# An antibody Fv against a Bradyrhizobium HicA toxin

The target was a HicA family toxin from a type II toxin-antitoxin system of Bradyrhizobium.

Target sequence (residues unprefixed): MSQIDKLKDSFGDCRGTYRYRDFERLITAMGFAQLRAGKTGGSRRKFMHGMTKSMIFLDEPHDGEMRPAMVRRLQEQLENLGLL

Starting Fv (heavy chain H:, light chain L:, each numbered sequentially): VH: QVQLVQSGAEVKKPGASVKVSCKASGYTSTSYYMHWVRQAPGQGLEWMGTINIRRGKANYAQKFQGRVSMTRDTSTSTVYMELSSLRYEDTAVYYCARQGSPSDGGYGSFFLLPLAYWGQGTLVTVSS VL: QSVLTQPASVSGSPGQSITISCTGTSSDVGLLDYISWYQQHPGKAPKLMIYEVSKRPSGVSSRFSGSKSGNTASLTISGLQAEDEADYYCFSMFNVANAVFGGGTKLTVL

Co-folded model of the target and the binder:
Amino acid sequence: MSQIDKLKDSFGDCRGTYRYRDFERLITAMGFAQLRAGKTGGSRRKFMHGMTKSMIFLDEPHDGEMRPAMVRRLQEQLENLGLL
Amino acid sequence: QVQLVQSGAEVKKPGASVKVSCKASGYTSTSYYMHWVRQAPGQGLEWMGTINIRRGKANYAQKFQGRVSMTRDTSTSTVYMELSSLRYEDTAVYYCARQGSPSDGGYGSFFLLPLAYWGQGTLVTVSS
Amino acid sequence: QSVLTQPASVSGSPGQSITISCTGTSSDVGLLDYISWYQQHPGKAPKLMIYEVSKRPSGVSSRFSGSKSGNTASLTISGLQAEDEADYYCFSMFNVANAVFGGGTKLTVL
């Protein structure tokens, strides 16, 4: 089973918090790239899927752990795109 | 090797239902969508819908809303498509198809749901 | 009916290049961003030839290439061979609720 398959399973099955670094690896493997914003600072992150042009917006968590509500929102978003 | 093996051909009368199975092998993940595509004799391919294996949530083409049901049994790695209120125009070969992934060695990075693996097809004939 | 329009047939001679078009309607903006192409020989299941507009799966001949411009995606087959005679379908899926095949194109190798 590939690394992306394992990441898809772990994020897809997650019901609590999730490590931001692992999420970033997952969506990068799915084809998202972080956008270089003209403004900097803070925890805000933007990712765009190179093919679909779909956008992901989130604040990078201070402790590196994404909260359950954010996890559920992103799970639903990725599922609606057929990526998860 | 990913393999999709479908149930055998069926003959049904108008108004009946048919349930076609698609058994997957060669992988253990539930992170894939399974699609159903049909093809009437001499006609083109028609997408019917997709099911998320992990969640069991299906999404159907509008044409089939109300008549199609897609389910899965993760314990047997099998997906089902049931089409009800059959009409003569439902005579077709029904295919299951799974999206590809980088783990398959041949498809690099995948975006939305390319149909990389196909079952052999199941002929459903609707006749009196 | 079909959101993706293909010619019913195209033909070419061995060694030539041919192009099969797949045109979307303006109401389906972005439909072509996710184009994949399938080859189907008689009595066989379809085979994925091109995905993400222009990417080729491992094991598919480099004679097959894909592109898009404006509201039209194209599959190009160079160095046409007898075995390329088949039906070809474009397909787009931009979310789990919106997927469509083109009507199909019969390629004849003369």

All structures and binding outcomes described here were predicted by computation, and none was measured experimentally.

## CDR-H1 and its neighbouring loops

The first variant, H:tyrosine 32 to glutamine with H:proline 102 to asparagine, was predicted to be damaging relative to the starting baseline. H:Tyr32 had hydrogen-bonded to target Asp5, and H:Pro102 had rested against Ile4. The variant could not be positioned reliably, perhaps because both contacts with this helix were disturbed.

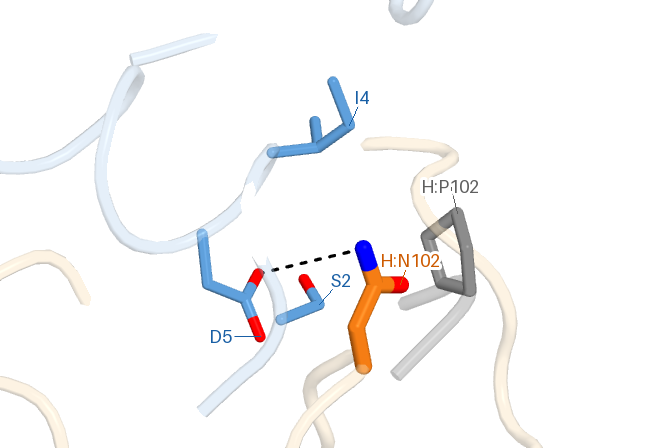
H:proline 102 to asparagine near Ile4 and Asp5, with the old side chain gray, the new one orange and target residues blue. Only one of the repeated predictions is pictured each time, with dashes for its possible hydrogen bonds; only those that persist from model to model count as bonds in the text.

Combining H:tyrosine 32 to asparagine, H:phenylalanine 110 to threonine, H:phenylalanine 111 to serine and L:tyrosine 34 to histidine made binding less likely, by the model. Besides H:Tyr32, this removed L:Tyr34, which had lain against Met51 and Thr52 and hydrogen-bonded to the latter's backbone. No dependable complex emerged.

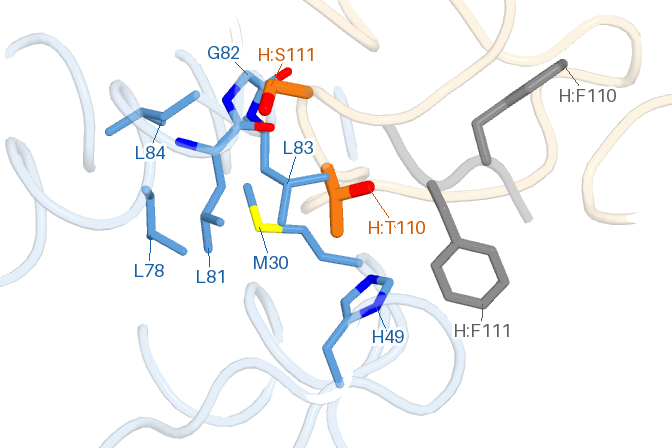
H:Thr110 and H:Ser111, overlaid on the baseline pose near Met30 and Leu83.

H:threonine 30 to methionine with H:tyrosine 32 to threonine was also predicted to be damaging. H:Thr30 had only grazed Asp9, and the new arrangement was uncertain. All three variants lacked H:Tyr32, suggesting, without isolating it, that its long reach to Asp5 mattered.

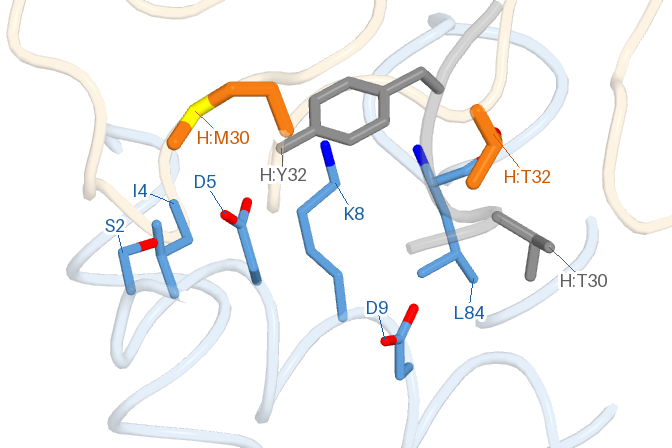
H:Met30 and H:Thr32, superimposed on the baseline pose near Asp5 and Asp9.

## CDR-H2 and the acidic surface

With H:arginine 54 to glutamate and H:phenylalanine 111 to isoleucine, the model found binding far less likely. H:Arg54 had formed salt bridges with Asp9 and Asp13 and a hydrogen bond to the Lys8 backbone, whereas H:Phe111 had made only marginal contact. No reliable structure resulted, but repulsion between glutamate and the two aspartates was a plausible cause.

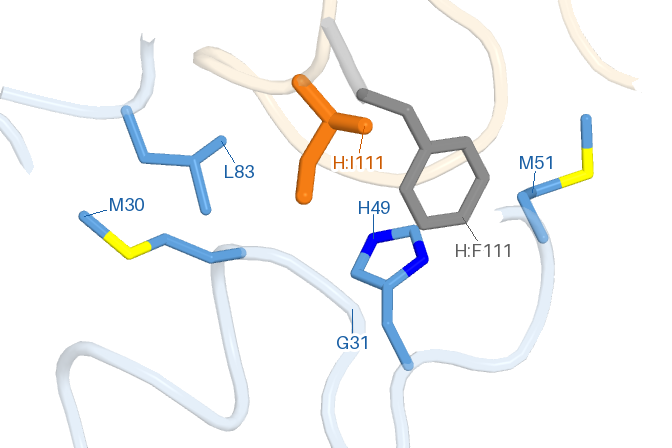
H:phenylalanine 111 to isoleucine, with Met30, Met51 and Leu83.

The next variant carried H:serine 29 to histidine, H:tyrosine 33 to asparagine, H:asparagine 52 to tryptophan and H:serine 101 to histidine, and was predicted to be severely damaging. In the baseline, hydrogen bonds joined H:Ser29 to Asp9, H:Tyr33 to the Glu79 and Leu84 backbones, and H:Asn52 to the Leu84 backbone. Tryptophan may have been too bulky there, although the new contacts could not be established.

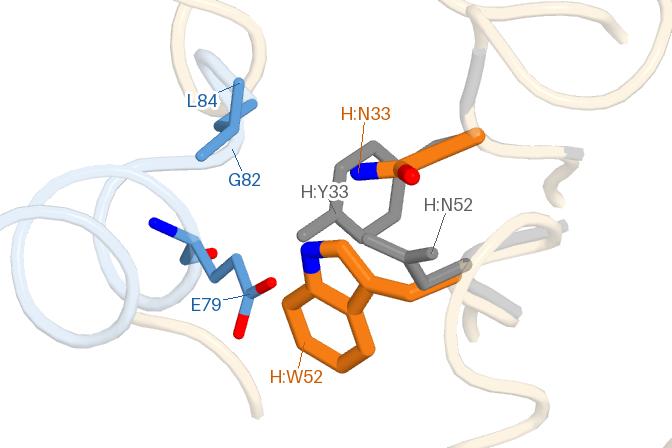
H:Trp52 and H:Asn33, laid over the baseline pose beside Glu79, Gly82 and Leu84.

H:arginine 55 to tryptophan with H:proline 102 to glycine lowered the modelled likelihood of binding. The pair removed the partners of Glu79 and Ile4 and left the binding geometry unresolved. The loss of the Glu79 salt bridge, which neutral tryptophan cannot form, may have contributed.

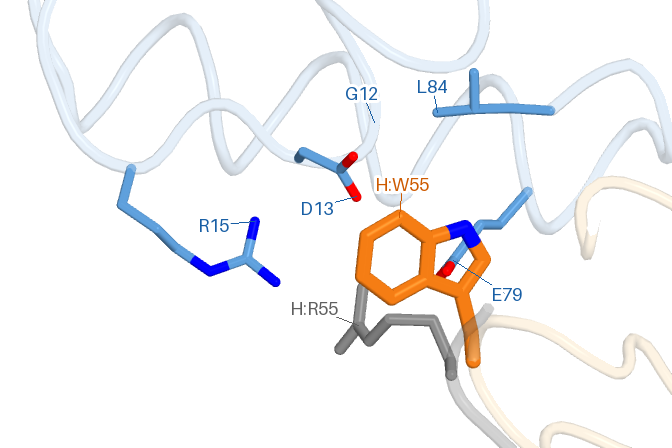
H:arginine 55 to tryptophan, with Gly12, Arg15 and Glu79.

## CDR-H3 and the flanking loops

H:serine 103 to glycine with H:leucine 113 to valine was predicted to be tolerated. Neither original residue had engaged the target consistently, and the glycine only brushed Ser2 and Asp5. The starting design remained the baseline.

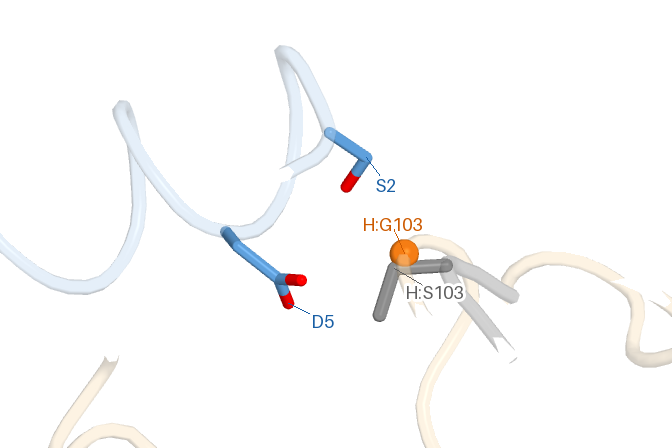
H:serine 103 to glycine, with Ser2 and Asp5.

H:threonine 30 to lysine with L:tyrosine 34 to isoleucine was predicted to be advantageous and became the baseline. H:Lys30 formed a salt bridge with Asp13, complementing the acidic helix. L:Ile34 kept little of tyrosine's contact, but H:Phe111 and L:Leu32 now met Thr52, and L:Asp33 made a main-chain hydrogen bond with Met51. Either the added charge or this repacking could have accounted for the gain.

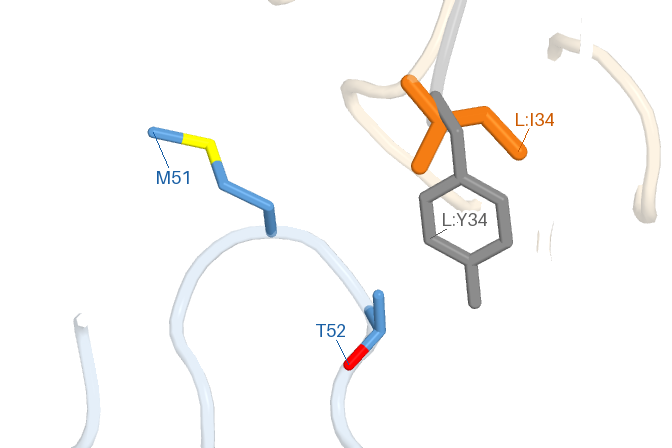
L:tyrosine 34 to isoleucine, with Met51 and Thr52.

Reverting H:lysine 30 to threonine, together with H:phenylalanine 110 to glycine, made binding far less likely by the model. The lysine's salt bridge disappeared, as did the bond from H:Ser29 to Asp9. H:Phe110 had lightly contacted Ile4, Lys8, Met30 and Leu83; glycine reached only the last two and may have loosened the loop.

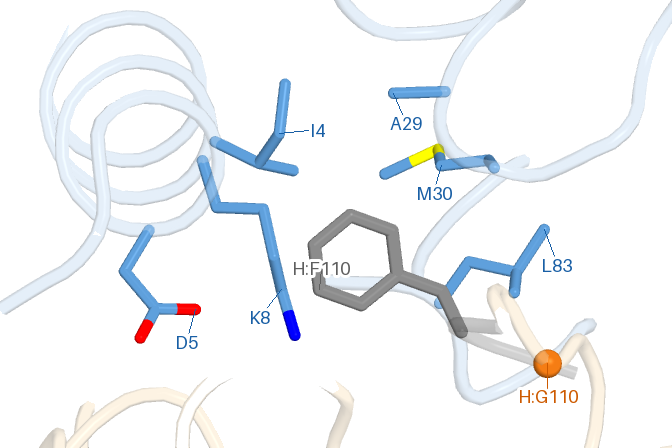
H:phenylalanine 110 to glycine, with Ile4, Lys8, Met30 and Leu83.

Severe damage was also predicted for H:serine 29 to aspartate with H:phenylalanine 110 to isoleucine. Hydrogen bonds from H:Ser29 to Asp9 and H:Ser103 to Asp5 were lost, and isoleucine grazed only Met30. A carboxylate probably suited the acidic helix poorly, though its effect was not separable from that of isoleucine.

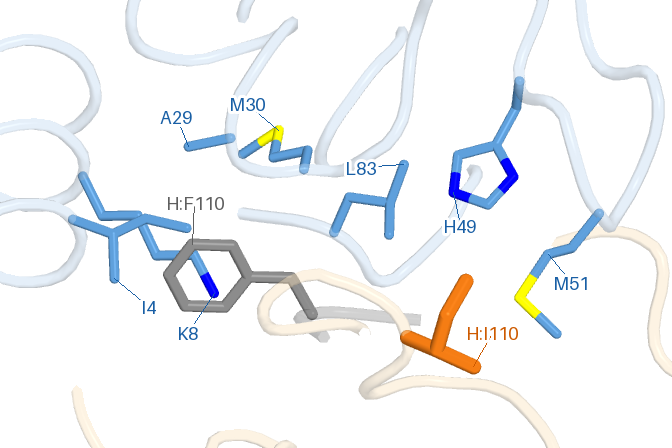
H:phenylalanine 110 to isoleucine, with Lys8, Met30 and Leu83.

Together, H:lysine 30 to asparagine, H:phenylalanine 111 to valine, H:leucine 112 to asparagine and L:glutamate 52 to aspartate were predicted to be tolerated, but were not retained. The lysine's salt bridge, the phenylalanine's packing and the main-chain bond to Met51 were lost, while H:Asn112 met Leu83 and L:Ile34 met Thr52. These contacts did not readily explain the neutral result, which suggested that H:Lys30 was dispensable here.

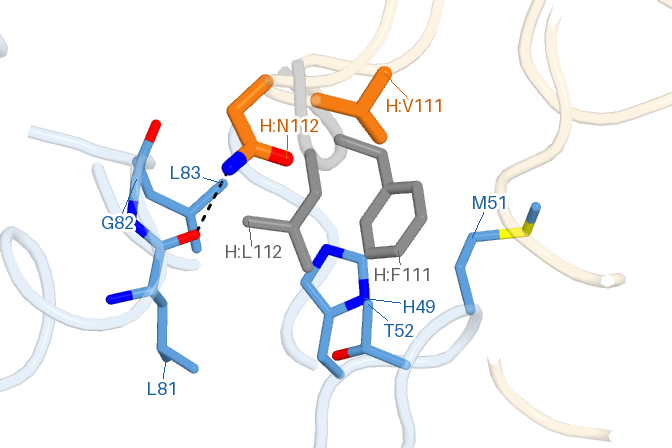
H:Asn112 and H:Val111, with His49, Thr52 and Leu83.

A variant with H:phenylalanine 111 to tyrosine and H:leucine 112 to methionine was less likely to bind, by the model. The ring kept His49 but exchanged Thr52 for Met51, and methionine kept Gly82 but not Leu81. L:Asp33 again lost its bond to Met51, a loss just tolerated, so the cause remained unclear.

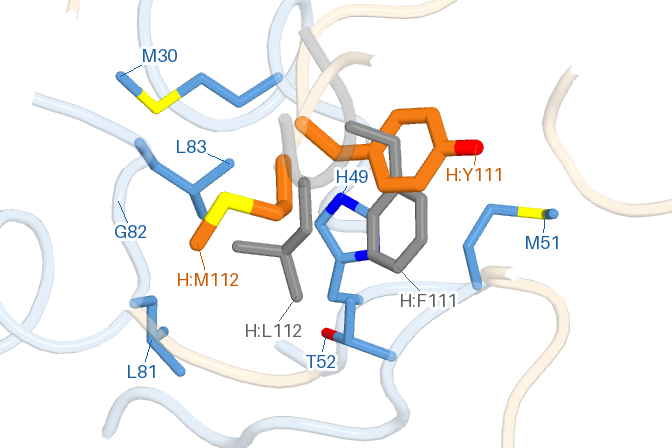
H:Tyr111 and H:Met112, with His49, Met51 and Gly82.

An advantage was predicted for H:phenylalanine 110 to methionine with L:phenylalanine 94 to valine, and both entered the baseline. Methionine lightly touched Ala29 and Met30, and valine, like its predecessor, skimmed Leu81. L:Asn95 gained packing against Asn80, while H:Leu112 lost its packing against Leu81 and Gly82. Such slight direct contacts hinted at an indirect benefit from loop rearrangement.

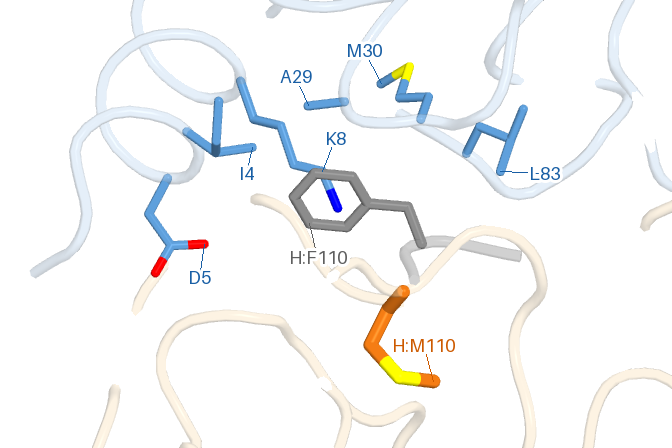
H:phenylalanine 110 to methionine, with Ala29, Met30 and Leu83.

## The light-chain loops and their heavy-chain partners

L:aspartate 33 to asparagine with L:isoleucine 34 to histidine was predicted to be damaging. Asparagine still contacted Met51 and bonded to its backbone, but the link between the two main chains was gone. Histidine lay against Thr52, whereas isoleucine in this baseline had covered Met51, possibly a better nonpolar match.

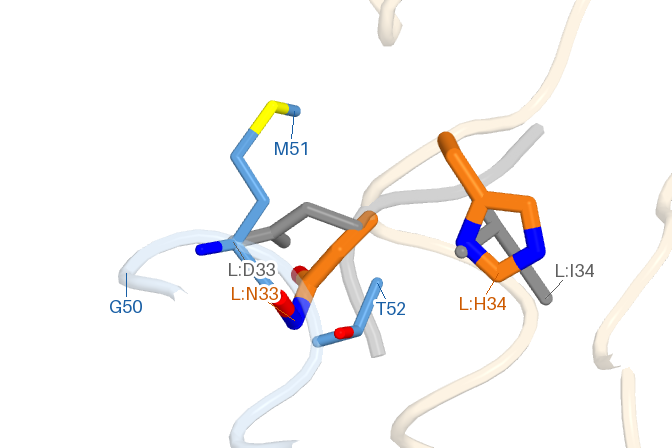
L:Asn33 and L:His34, with Gly50, Met51 and Thr52.

By the model, H:arginine 55 to glycine with L:asparagine 95 to glutamine made binding less likely. Glycine gave up the Glu79 salt bridge and a hydrogen bond to the Gly12 backbone, and glutamine kept little of the packing against Asn80. These losses apparently outweighed any relief from removing a positive charge near target Arg72.

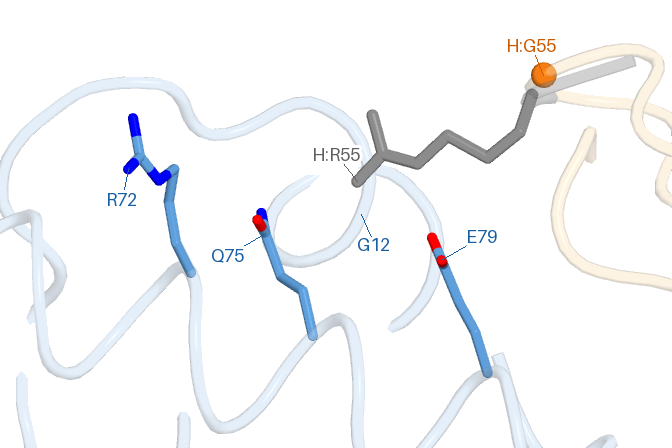
H:arginine 55 to glycine, with Gly12, Arg72 and Glu79.

The combination of H:asparagine 52 to aspartate, H:phenylalanine 111 to lysine, H:leucine 113 to tyrosine and L:valine 94 to isoleucine was predicted to be highly damaging. Aspartate lost the Leu84 backbone bond and sat near the similarly charged Glu79, while lysine traded packing against Met51 for glancing contact with nonpolar Met30 and Leu83. Poorly placed charges may have overwhelmed the new hydrogen bond from H:Tyr113 to the Leu81 backbone.

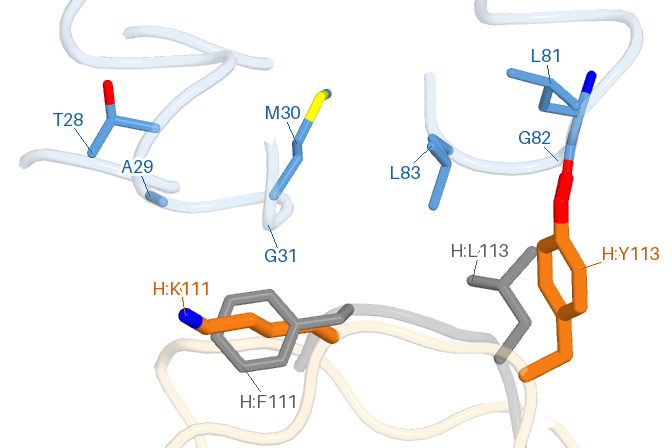
H:Lys111 and H:Tyr113, with Met30, Leu81 and Leu83.

H:threonine 28 to serine, H:tyrosine 33 to asparagine, H:methionine 110 to phenylalanine and L:glycine 30 to arginine were jointly predicted to be advantageous, and were retained. The restored phenylalanine settled against Met30 and Leu83, L:Arg30 brushed Thr52 and Ser54, and H:Ser28 made no consistent contact. The hydrophobic packing may have compensated for losing the H:Tyr33 hydrogen bonds and several light-chain contacts with Met51 and Thr52. H:Asn33, earlier part of a damaging combination, was thus acceptable in this setting.

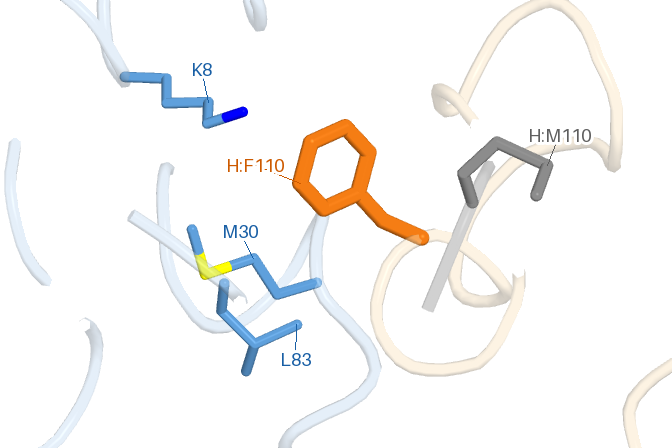
H:methionine 110 to phenylalanine, with Lys8, Met30 and Leu83.

## The interface as a whole

This last variant was the best overall and, by the model, far more likely to bind than the starting design. Its interface was predicted with confidence, and it differed from the start by H:Ser28, H:Lys30, H:Asn33, L:Arg30, L:Ile34 and L:Val94.

Final sequence: VH: QVQLVQSGAEVKKPGASVKVSCKASGYSSKSYNMHWVRQAPGQGLEWMGTINIRRGKANYAQKFQGRVSMTRDTSTSTVYMELSSLRYEDTAVYYCARQGSPSDGGYGSFFLLPLAYWGQGTLVTVSS VL: QSVLTQPASVSGSPGQSITISCTGTSSDVRLLDIISWYQQHPGKAPKLMIYEVSKRPSGVSSRFSGSKSGNTASLTISGLQAEDEADYYCFSMVNVANAVFGGGTKLTVL

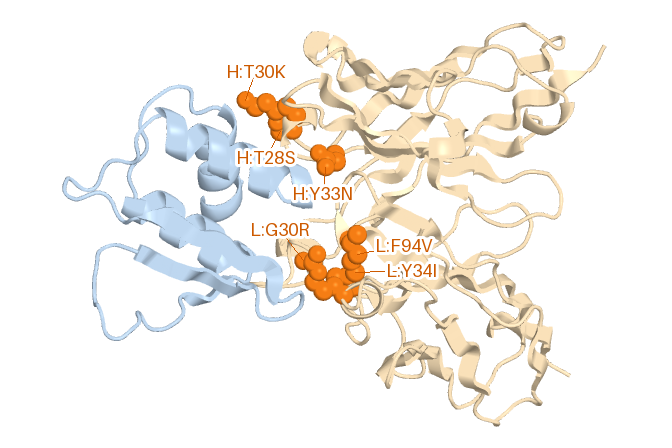
The final complex, with the target pale blue, the binder pale orange and side chains that differ from the start as orange spheres.

The predictions favored basic residues and hydrogen-bond donors opposite the target's acidic helices. H:Arg54 paired with Asp9 and Asp13, H:Arg55 with Glu79, and the more dispensable H:Lys30 with Asp13. Hydroxyl-bearing H:Tyr32 and H:Ser31 bonded to Asp5 and Asp9, while the neutral amides H:Asn52 and H:Gln99 engaged the backbones of Leu84 and Gly82.

Elsewhere they favored nonpolar side chains: phenylalanine or methionine at H:110 near Met30, and H:Leu112 and L:Ile34 along the loop bearing Met51 and Thr52. Main-chain bonds from H:Gly108 to Ala29 and L:Val96 to Asn80 completed the interface.

They disfavored acidic residues at H:29, H:52 and H:54, removal of H:Tyr32 or either CDR-H2 arginine, small or beta-branched residues at H:110, and histidine at L:34. Because every variant combined replacements, each of these preferences remained an inference.